Reading a Binder Surface One Swap at a Time

The surface to be covered here is mostly helical, and it has two characters at once. Greasy side chains form a core, and positively charged ones stand around it, with a single acid at one edge. The target is an Fe-S metabolism associated domain-containing protein from Alteromonadaceae, and the binder is a small protein of four helices. Every structure and every effect on binding described here comes from a prediction model, not from a laboratory test.

Target sequence: MTTSNTPLADQLTNTRGWDNLLRQLMLAGKALEPLPAEQRSEETEVKGCQSRVWLRVSVVDNQLVMQAWSDSKILRGVLAVIQEKVRQLTKPALSEFDFSSWFEAVQLQRYLSQSRANGINEVIKQLRVQSEQPG
Starting binder sequence: WVERIQAIAEDFLDIIEDDEDMDDKEFKKAFKKATKKVYKVLKKAVKQDKDDIFDGDDDDMKELLKLLANLDFDDDDAMEDFMEQVFKVYL

Backbone model:
Amino acid sequence: MTTSNTPLADQLTNTRGWDNLLRQLMLAGKALEPLPAEQRSEETEVKGCQSRVWLRVSVVDNQLVMQAWSDSKILRGVLAVIQEKVRQLTKPALSEFDFSSWFEAVQLQRYLSQSRANGINEVIKQLRVQSEQPG
Amino acid sequence: WVERIQAIAEDFLDIIEDDEDMDDKEFKKAFKKATKKVYKVLKKAVKQDKDDIFDGDDDDMKELLKLLANLDFDDDDAMEDFMEQVFKVYL
């Protein structure tokens, strides 16, 4: 059930040209289900990100629910694409999913400076950690 | 001048974010305008401080300067490569 329910990722995969990709990434960020501002605290902040990122993951009725935010508009686009994919993954699938190859396939690597890539790796670690917690 | 480049880039991102209904022609025009603004700032910086820019061992900066020297506003690929490098170096 993971075939074509990722319209944001599909759009990026099919886009040609760096400027057009940036546009689609920015528009994707508007679809991000945000972590509410009152929940953006040191507890929810992902460490190691140059731009600030906040994340909460919970499991409701055996489905992963991800909320996130960032001060960076580009990172919000990246988070929206990740969020969309996470909605399709079970907990075992999330633990095995190769995000690195996925980012290349959807062309997100072009927008990940070293500092952004390190931050996104921390986001992925936290996704897995929080998804494995009971509750 | 670095702060000015960053501000130009952020203003462009704001335009994209604020106008979801922008058609492709308007988008390309806004992209070209942002490219020209960054070009002017960077060209002026190169003229005024050649030795600082030239003394860098930063391969990303060297690539940016090559793309700057070959920039052609009638060549979409050139503008895209230039601005991609600008975002890599400054954002």
């Amino acid at each position: 059930m993971t075939t074509s329910n990722t319209p944001l990722a599909d759009q990026l995969t099919n886009t040609r040209g760096w400027d057009n990709l940036l546009r689609q990434l920015m528009l994707a960020g508007k679809a991000l289900e945000p972590l509410p501002a009152e929940q953006r605290s040191e507890e929810t902040e992902v460490k190691g990100c140059q731009s600030r990122v906040w994340l909460r993951v919970s499991v409701v009725d055996n489905q992963l629910v991800m909320q996130a935010w960032s001060d960076s508009k580009i990172l919000r686009g990246v988070l929206a694409v990740i969020q969309e994919k996470v909605r399709q993954l079970t907990k075992p699938a999330l633990s095995e999913f190769d995000f690195s190859s996925w980012f290349e396939a959807v062309q997100l690597q072009r927008y990940l400076s070293q500092s952004r890539a390190n931050g996104i790796n921390e986001v992925i670690k936290q996704l897995r950690v929080q998804s494995e917690q009971p509750g | 001048w670095v702060e000015r480049i960053q501000a130009i880039a952020e203003d462009f991102l704001d335009i994209i974010e604020d106008d979801e209904d922008m058609d492709d022609k308007e988008f390309k025009k806004a992209f070209k305008k942002a490219t020209k603004k960054v070009y002017k700032v960077l060209k002026k910086a190169v003229k005024q401080d050649k030795d600082d820019i030239f003394d860098g061992d930063d391969d990303d900066m060297k690539e940016l300067l090559k793309l700057l020297a070959n920039l052609d506003f009638d060549d979409d690929d050139a503008m895209e490569d230039f601005m991609e490098q600008v975002f890599k170096v400054y954002l």

On the target, the greasy group is W18, L22, M26, L27 and I74. The positive group is R23, K30, K73, R110 and R116, and the acid is D19. The starting binder meets them with helices 1, 2 and 4, while helix 3 stays away. It is the first reference. Each variant below is compared with the reference of the moment, and replaces it only if it is predicted to bind better.

1. Is F31Y harmful or helpful? F31 sits on the binder's helix 2, where its ring packs against the target's W18 and D19. The swap keeps the ring and adds a hydroxyl. Result: Harmful, apparently; predicted binding is plainly weaker. Y31 still packs on W18 and D19, so the contacts do not show why. The starting design remains the reference.

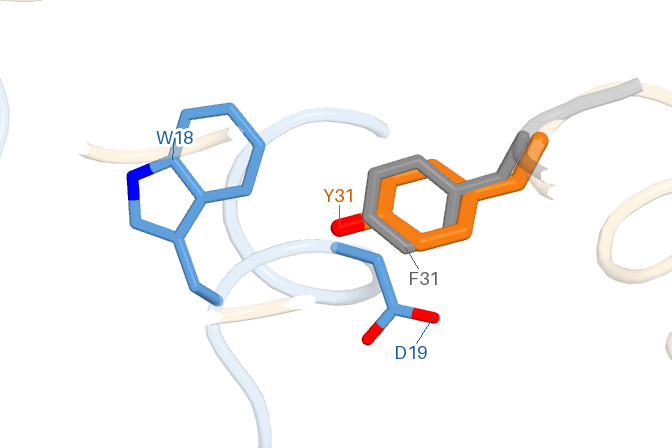
The F31Y swap beside the target's W18 and D19, with the old side chain in gray, the new one in orange and the target's residues in blue. These views use one predicted model apiece and draw its polar contacts as dashes; the text goes by what most predictions agree on, which may be fewer bonds.

2. Suppose D14W/F27R/E80Q were introduced into the binder. What would happen to its binding? D14, on helix 1, forms a salt bridge with the target's K73. F27, on helix 2, packs on D19 and R23. E80, on helix 4, packs on G17 and D19, though its negative charge lies close to D19's own. Result: It would probably weaken, and by a wide margin. The model finds no trustworthy placement for this variant, so no new contacts can be read. Perhaps losing the charge pair with K73 and bringing a positive R27 near R23 both hurt, but the three swaps cannot be separated. The reference stands.

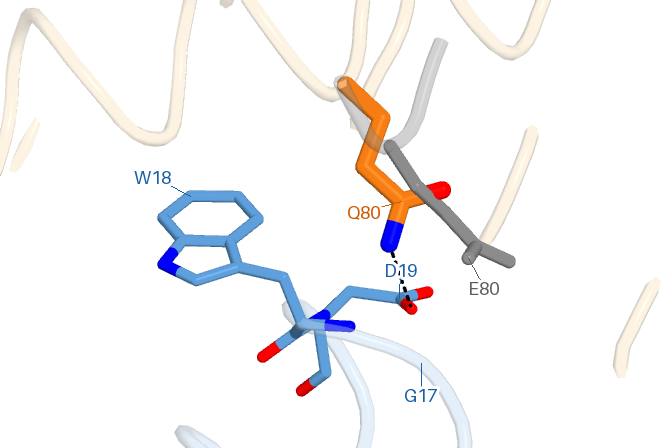
The E80Q swap near the target's G17, W18 and D19.

3. Relative to the reference, would E17L be expected to raise or lower binding to the target? E17 lies on helix 1. Its side chain packs on the target's K73 and forms a salt bridge with R76, while its backbone hydrogen-bonds to K30. Result: Raise it, most likely, and plainly. L17 gives up the salt bridge but packs on M26, K30 and K73, and the backbone bond to K30 remains. Nearby, I16 now reaches L27, while E80 no longer packs on G17. A likely reason is that a greasy side chain suits the neighborhood of M26 better than a charged one. This variant becomes the new reference.

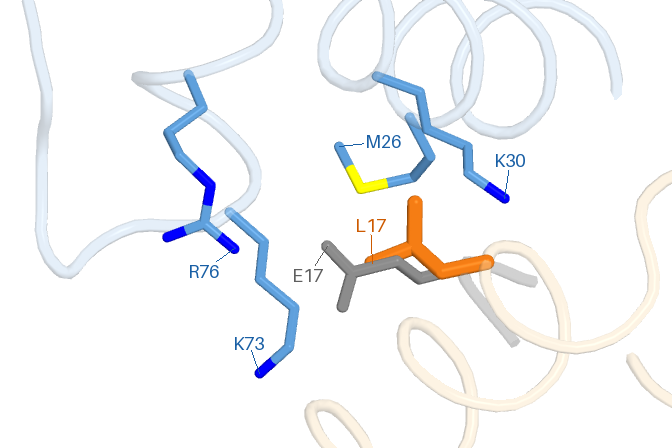
The E17L swap among the target's M26, K30, K73 and R76.

4. Describe the change in predicted affinity resulting from E20P/E80N. E20 is in the loop after helix 1, where it packs on the target's K30 and pairs with its charge. E80, on helix 4, packs on D19 with two negative charges close together. Result: Predicted affinity rises, again plainly. P20 loses the bond to K30 and only grazes R23 and L27. N80 packs on W18 and D19, and its side chain hydrogen-bonds to the backbone of both. Removing the like charge beside D19 may well help, although the pair of swaps was never split. The reference now carries L17, P20 and N80.

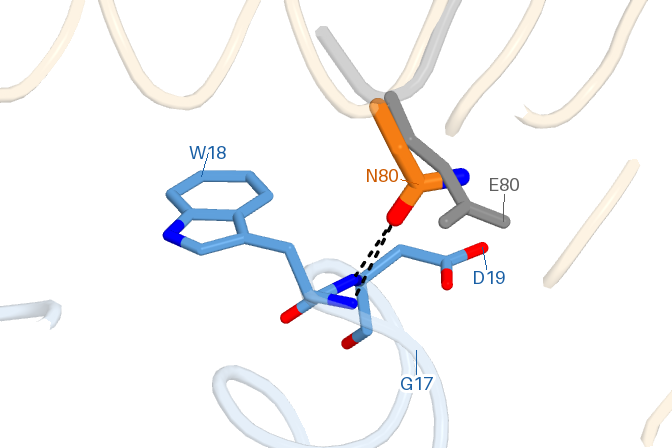
The E80N swap near the target's G17, W18 and D19.

5. Is L13M/D23S harmful or helpful? L13, on helix 1, packs on the target's L22, M26, K73 and I74. D23, in the loop before helix 2, comes only lightly near R23. Result: Neither, apparently; the prediction is about level. M13 keeps M26, K73 and I74 but loses L22, and S23 stays as loosely placed as D23 was. Leucine and methionine are both greasy and similar in size, which may be why so little changes. The reference is kept.

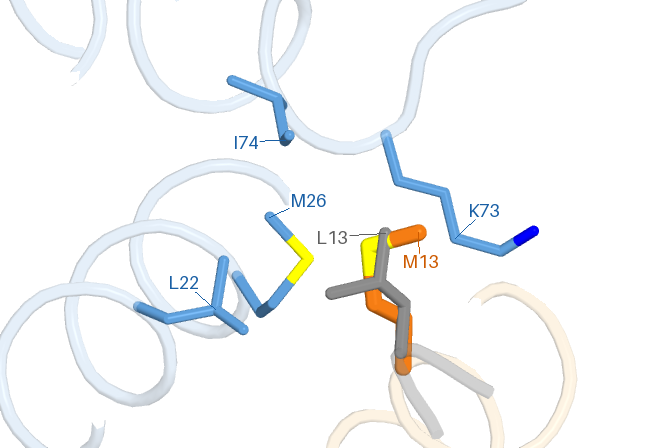
The L13M swap among the target's L22, M26, K73 and I74.

6. Suppose L13M/D23S/K62V were introduced into the binder. What would happen to its binding? L13 and D23 have the contacts just described, and K62, on helix 3, has no steady contact with the target. Result: Probably little change at all. M13 now packs on M26 and K73 only, S23 still grazes R23, and V62 touches nothing on the target. A swap on the far helix would be expected to matter little to the interface directly. The reference does not move.

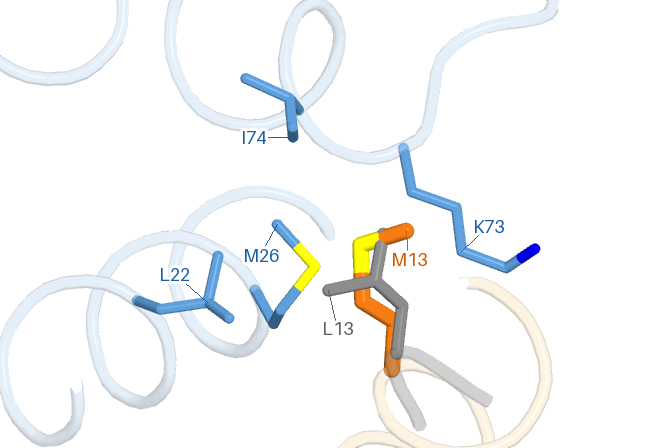
The L13M swap, from the variant that also carries D23S and K62V, among the target's L22, M26, K73 and I74.

7. Relative to the reference, would L13M/D77E/V86A be expected to raise or lower binding to the target? L13 packs on L22, M26, K73 and I74 as before. D77 and V86 are both on helix 4, but neither holds a steady contact with the target. Result: Neither; it would likely leave binding unchanged. M13 packs on M26, K73 and I74, while E77 and A86 remain out of contact. Methionine again seems an adequate greasy substitute for leucine. The reference stays put.

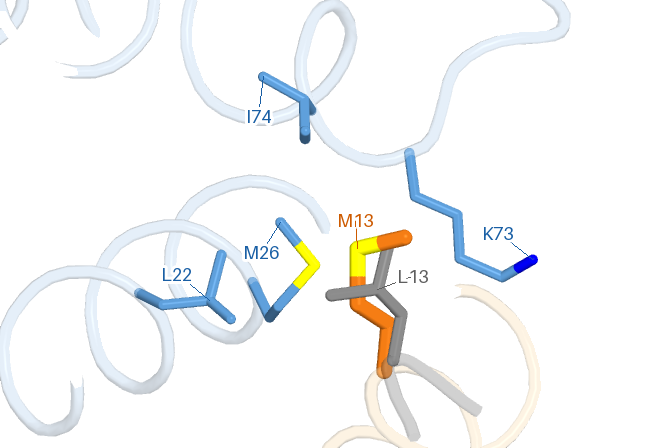
The L13M swap, from the variant that also carries D77E and V86A, among the target's L22, M26, K73 and I74.

8. Describe the change in predicted affinity resulting from D52Y. D52 is in a loop away from the interface and touches nothing on the target. Result: Predicted affinity holds steady. Y52 makes no steady contact either, so even a large change of side chain has nothing to act on directly. The reference is unchanged.

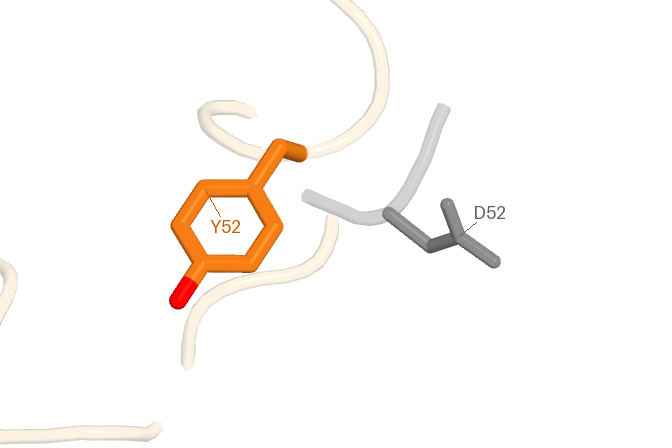
The D52Y swap, with the old binder laid onto the new pose and no target residue close enough to be drawn.

9. Is F31Y harmful or helpful now that the reference carries L17, P20 and N80? F31 still packs on the target's W18 and D19. Result: Neither, apparently; predicted binding is about the same. Y31 packs on the same two residues, while N80 loses its hydrogen bonds to the backbone of W18 and D19. The same swap looked harmful in the starting design, and the contacts do not explain the difference. F31 is retained in the reference.

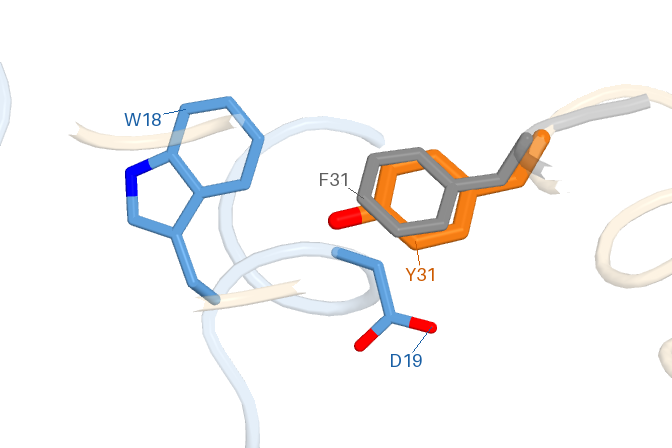
The F31Y swap, made in the reference with L17, P20 and N80, beside the target's W18 and D19.

10. Suppose E10W/D23Q/F27W were introduced into the binder. What would happen to its binding? E10, on helix 1, forms a salt bridge with the target's K73. D23 grazes R23, and F27 packs on D19 and R23. Result: It would probably weaken, and severely. No reliable pose emerges, so the new side chains' contacts are unknown. W10 cannot replace the negative charge facing K73, which may be part of the trouble, but the blame cannot be divided among three swaps. The reference survives.

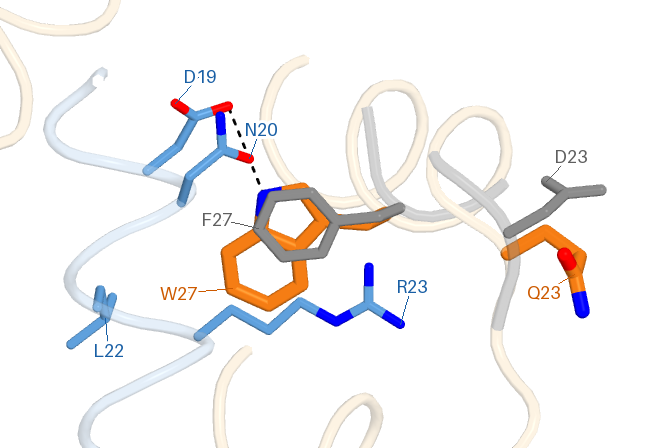
The F27W and D23Q swaps near the target's D19, N20, L22 and R23.

11. Relative to the reference, would D14Q/E84Y/F87W be expected to raise or lower binding to the target? D14 forms a salt bridge with K73. E84, on helix 4, packs on W18 and forms a salt bridge with R110. F87, also on helix 4, packs on W18, L22 and I74. Result: Lower it, most likely, and by a large amount. Q14 barely reaches K73. Y84 packs on W18 and R110 and hydrogen-bonds to the backbone of R110, while W87 keeps its old contacts and adds Y111. Elsewhere, L13 loses K73, L17 loses its backbone bond to K30, and F31 loses W18. The new contacts may not make up for two lost charge pairs, though no single swap can be blamed. The reference holds.

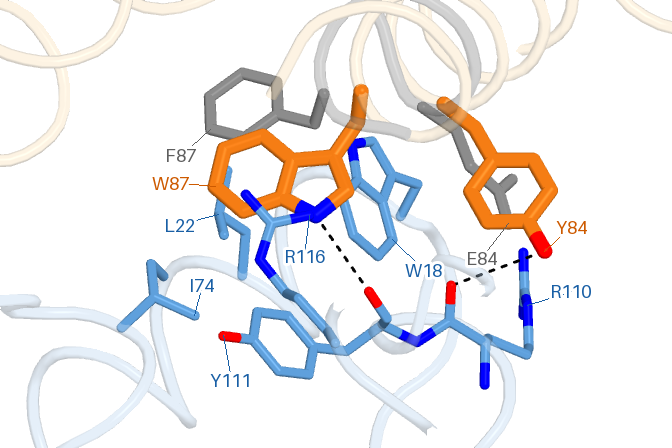
The F87W and E84Y swaps among the target's W18, L22, I74, R110, Y111 and R116.

12. Describe the change in predicted affinity resulting from D24P/F87W/K88R. D24, on helix 2, forms a salt bridge with the target's R23. F87 packs on W18, L22 and I74, and K88, on helix 4, only brushes S113. Result: Predicted affinity falls, plainly. P24 and R88 have no steady contact, while W87 packs on the same three residues as F87. P20's backbone gains a hydrogen bond to R23. The lost charge pair at D24 is a plausible cause, but the three swaps came together. The reference remains.

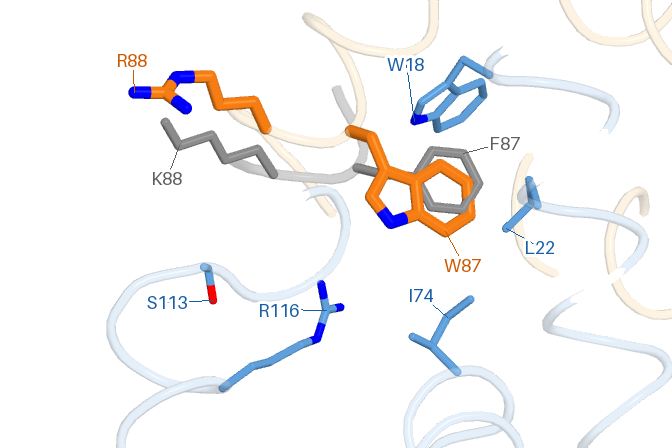
The F87W and K88R swaps near the target's W18, L22, I74, S113 and R116.

13. Is D57K/D74G harmful or helpful? Both residues are in binder loops, and neither has a steady contact with the target. Result: Neither, apparently; the prediction barely moves. K57 and G74 are out of contact too, so a reversed charge at one site and a lost side chain at the other leave the interface without a direct change. The reference carries on as it was.

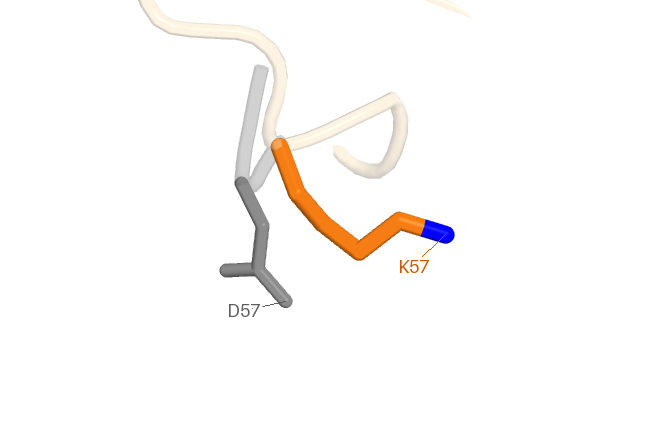
The D57K swap, with no target residue close enough to be drawn.

14. Suppose D21G were introduced into the binder. What would happen to its binding? D21, in the loop after helix 1, just grazes the target's R23. Result: Probably little change at all. G21 loses even that light touch. The original contact was perhaps too slight for its loss to count. The reference keeps D21.

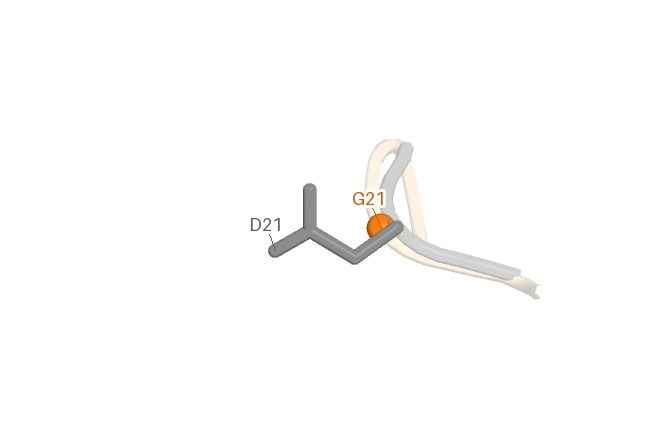
The D21G swap, with no target residue close enough to be drawn.

15. Relative to the reference, would V2T/D19N/F31Y be expected to raise or lower binding to the target? The binder's V2, on helix 1, and its own D19, in the loop that follows, have no steady contact with the target. F31 packs on the target's W18 and D19. Result: Raise it, most likely, and plainly. T2 and N19 still touch nothing, and Y31 packs where F31 did. L91 now packs on the target's I74, while N80 loses its hydrogen bonds to the backbone of W18 and D19. F31Y alone was neutral in this same reference, so it does not account for the gain by itself, and the contacts leave the cause open. This variant becomes the reference.

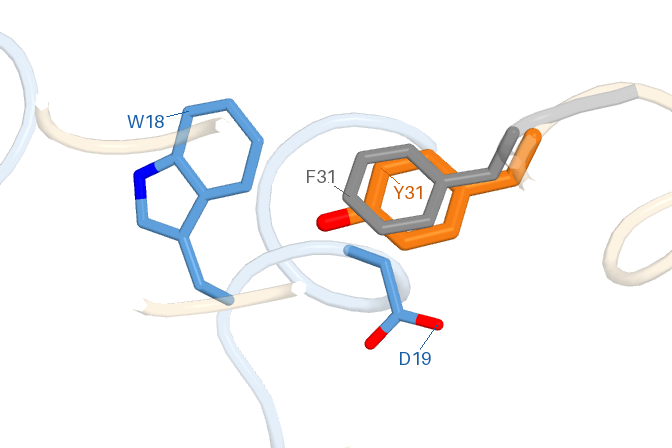
The F31Y swap, from the variant that also carries V2T and D19N, beside the target's W18 and D19.

16. Describe the change in predicted affinity resulting from D23S/F54Y. D23 grazes the target's R23, and F54, in a distant loop, has no steady contact. Result: Predicted affinity holds steady. S23 grazes R23 as before, and Y54 remains out of contact. Neither swap alters the interface much, which fits the level result. The reference is not replaced.

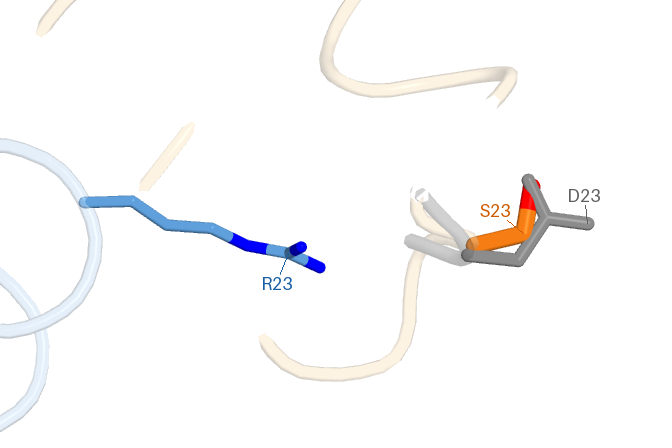
The D23S swap, from the variant that also carries F54Y, near the target's R23.

17. Is D23S, on its own, harmful or helpful? D23 has only its light touch on the target's R23. Result: Neither, apparently; predicted binding is about the same. S23 lies just as loosely near R23. An acid beside an arginine sounds valuable, but this one forms no salt bridge, so there may be little to lose. D23 stays in the reference.

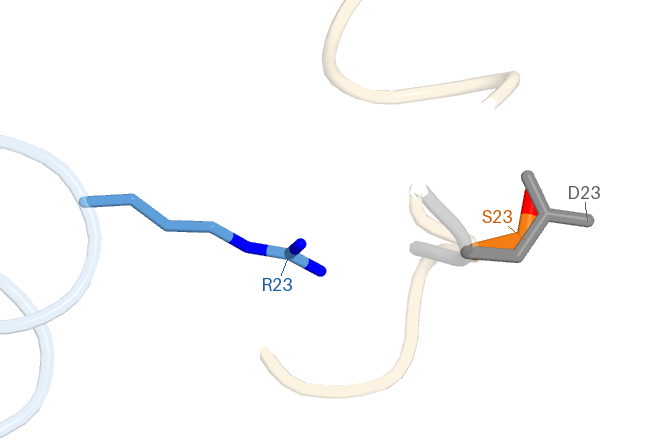
The D23S swap, made alone, near the target's R23.

18. Suppose I16V/M83D/E84G were introduced into the binder. What would happen to its binding? I16, on helix 1, packs on the target's R23, M26 and L27. M83, on helix 4, packs on W18, and E84 packs on W18 and forms a salt bridge with R110. Result: It would probably weaken, and by a wide margin. V16 merely grazes its old partners, D83 has no steady contact, and G84 hardly meets W18. Y31 and F87 also lose W18, and N80 no longer packs on D19. Stripping greasy and charged side chains from around W18 is a likely cause, though the shares are unknown. The reference is unchanged.

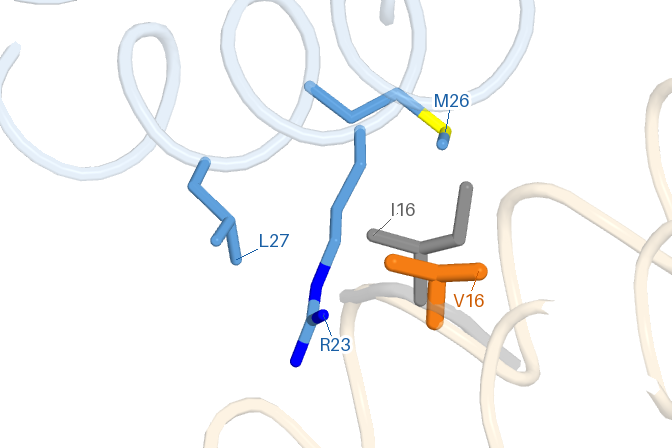
The I16V swap near the target's R23, M26 and L27.

The overall best is therefore the V2T/D19N/F31Y variant, which also carries E17L, E20P and E80N. It is predicted to bind far better than the starting design.

Final binder sequence: WTERIQAIAEDFLDIILDNPDMDDKEFKKAYKKATKKVYKVLKKAVKQDKDDIFDGDDDDMKELLKLLANLDFDDDDAMNDFMEQVFKVYL

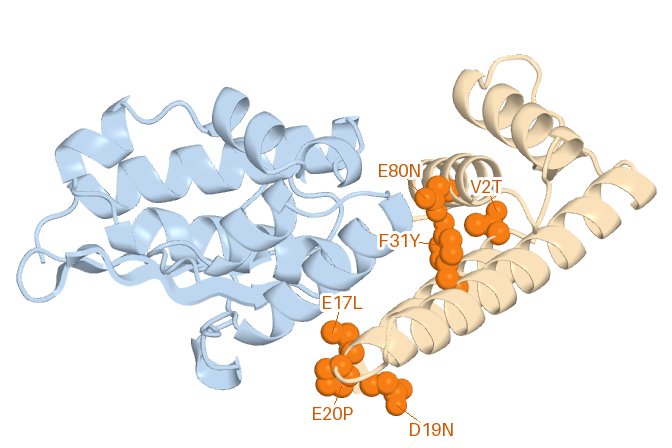
The whole final complex, with the target in pale blue, the binder in pale orange, and the side chains that differ from the start as orange spheres.

What does this target want from a binder? The predictions favor greasy side chains over its greasy core. Position 17 gives the clearest lesson, since leucine beat glutamate there in a single swap. Position 13 accepts leucine or methionine. I16, M83 and F87 also line the core. Replacing them coincided with weaker predicted binding, but always alongside other swaps, so their separate worth is unproven.

At position 31, the predictions favor an aromatic ring against W18 and D19. Phenylalanine and tyrosine both serve, with the balance depending on the rest of the design. F27 is best left alone for now, as both variants that changed it fared very badly in company.

Around the core, acids suit the target's positive residues: E10 and D14 face K73, D24 faces R23, and E84 faces R110. Every variant that removed one was predicted to be worse, though never by that swap alone. Near the target's D19, a neutral side chain such as N80 looks preferable to an acid, with the caution that E20P arrived with it.

What should be avoided? Chiefly, trading these charge pairs for bulk, and placing polar or very small side chains against W18. Light touches, such as those of the binder's D21 and D23, appear expendable. Swaps far from the interface mostly change little, yet V2T and D19N belonged to a variant that improved for reasons the contacts do not reveal.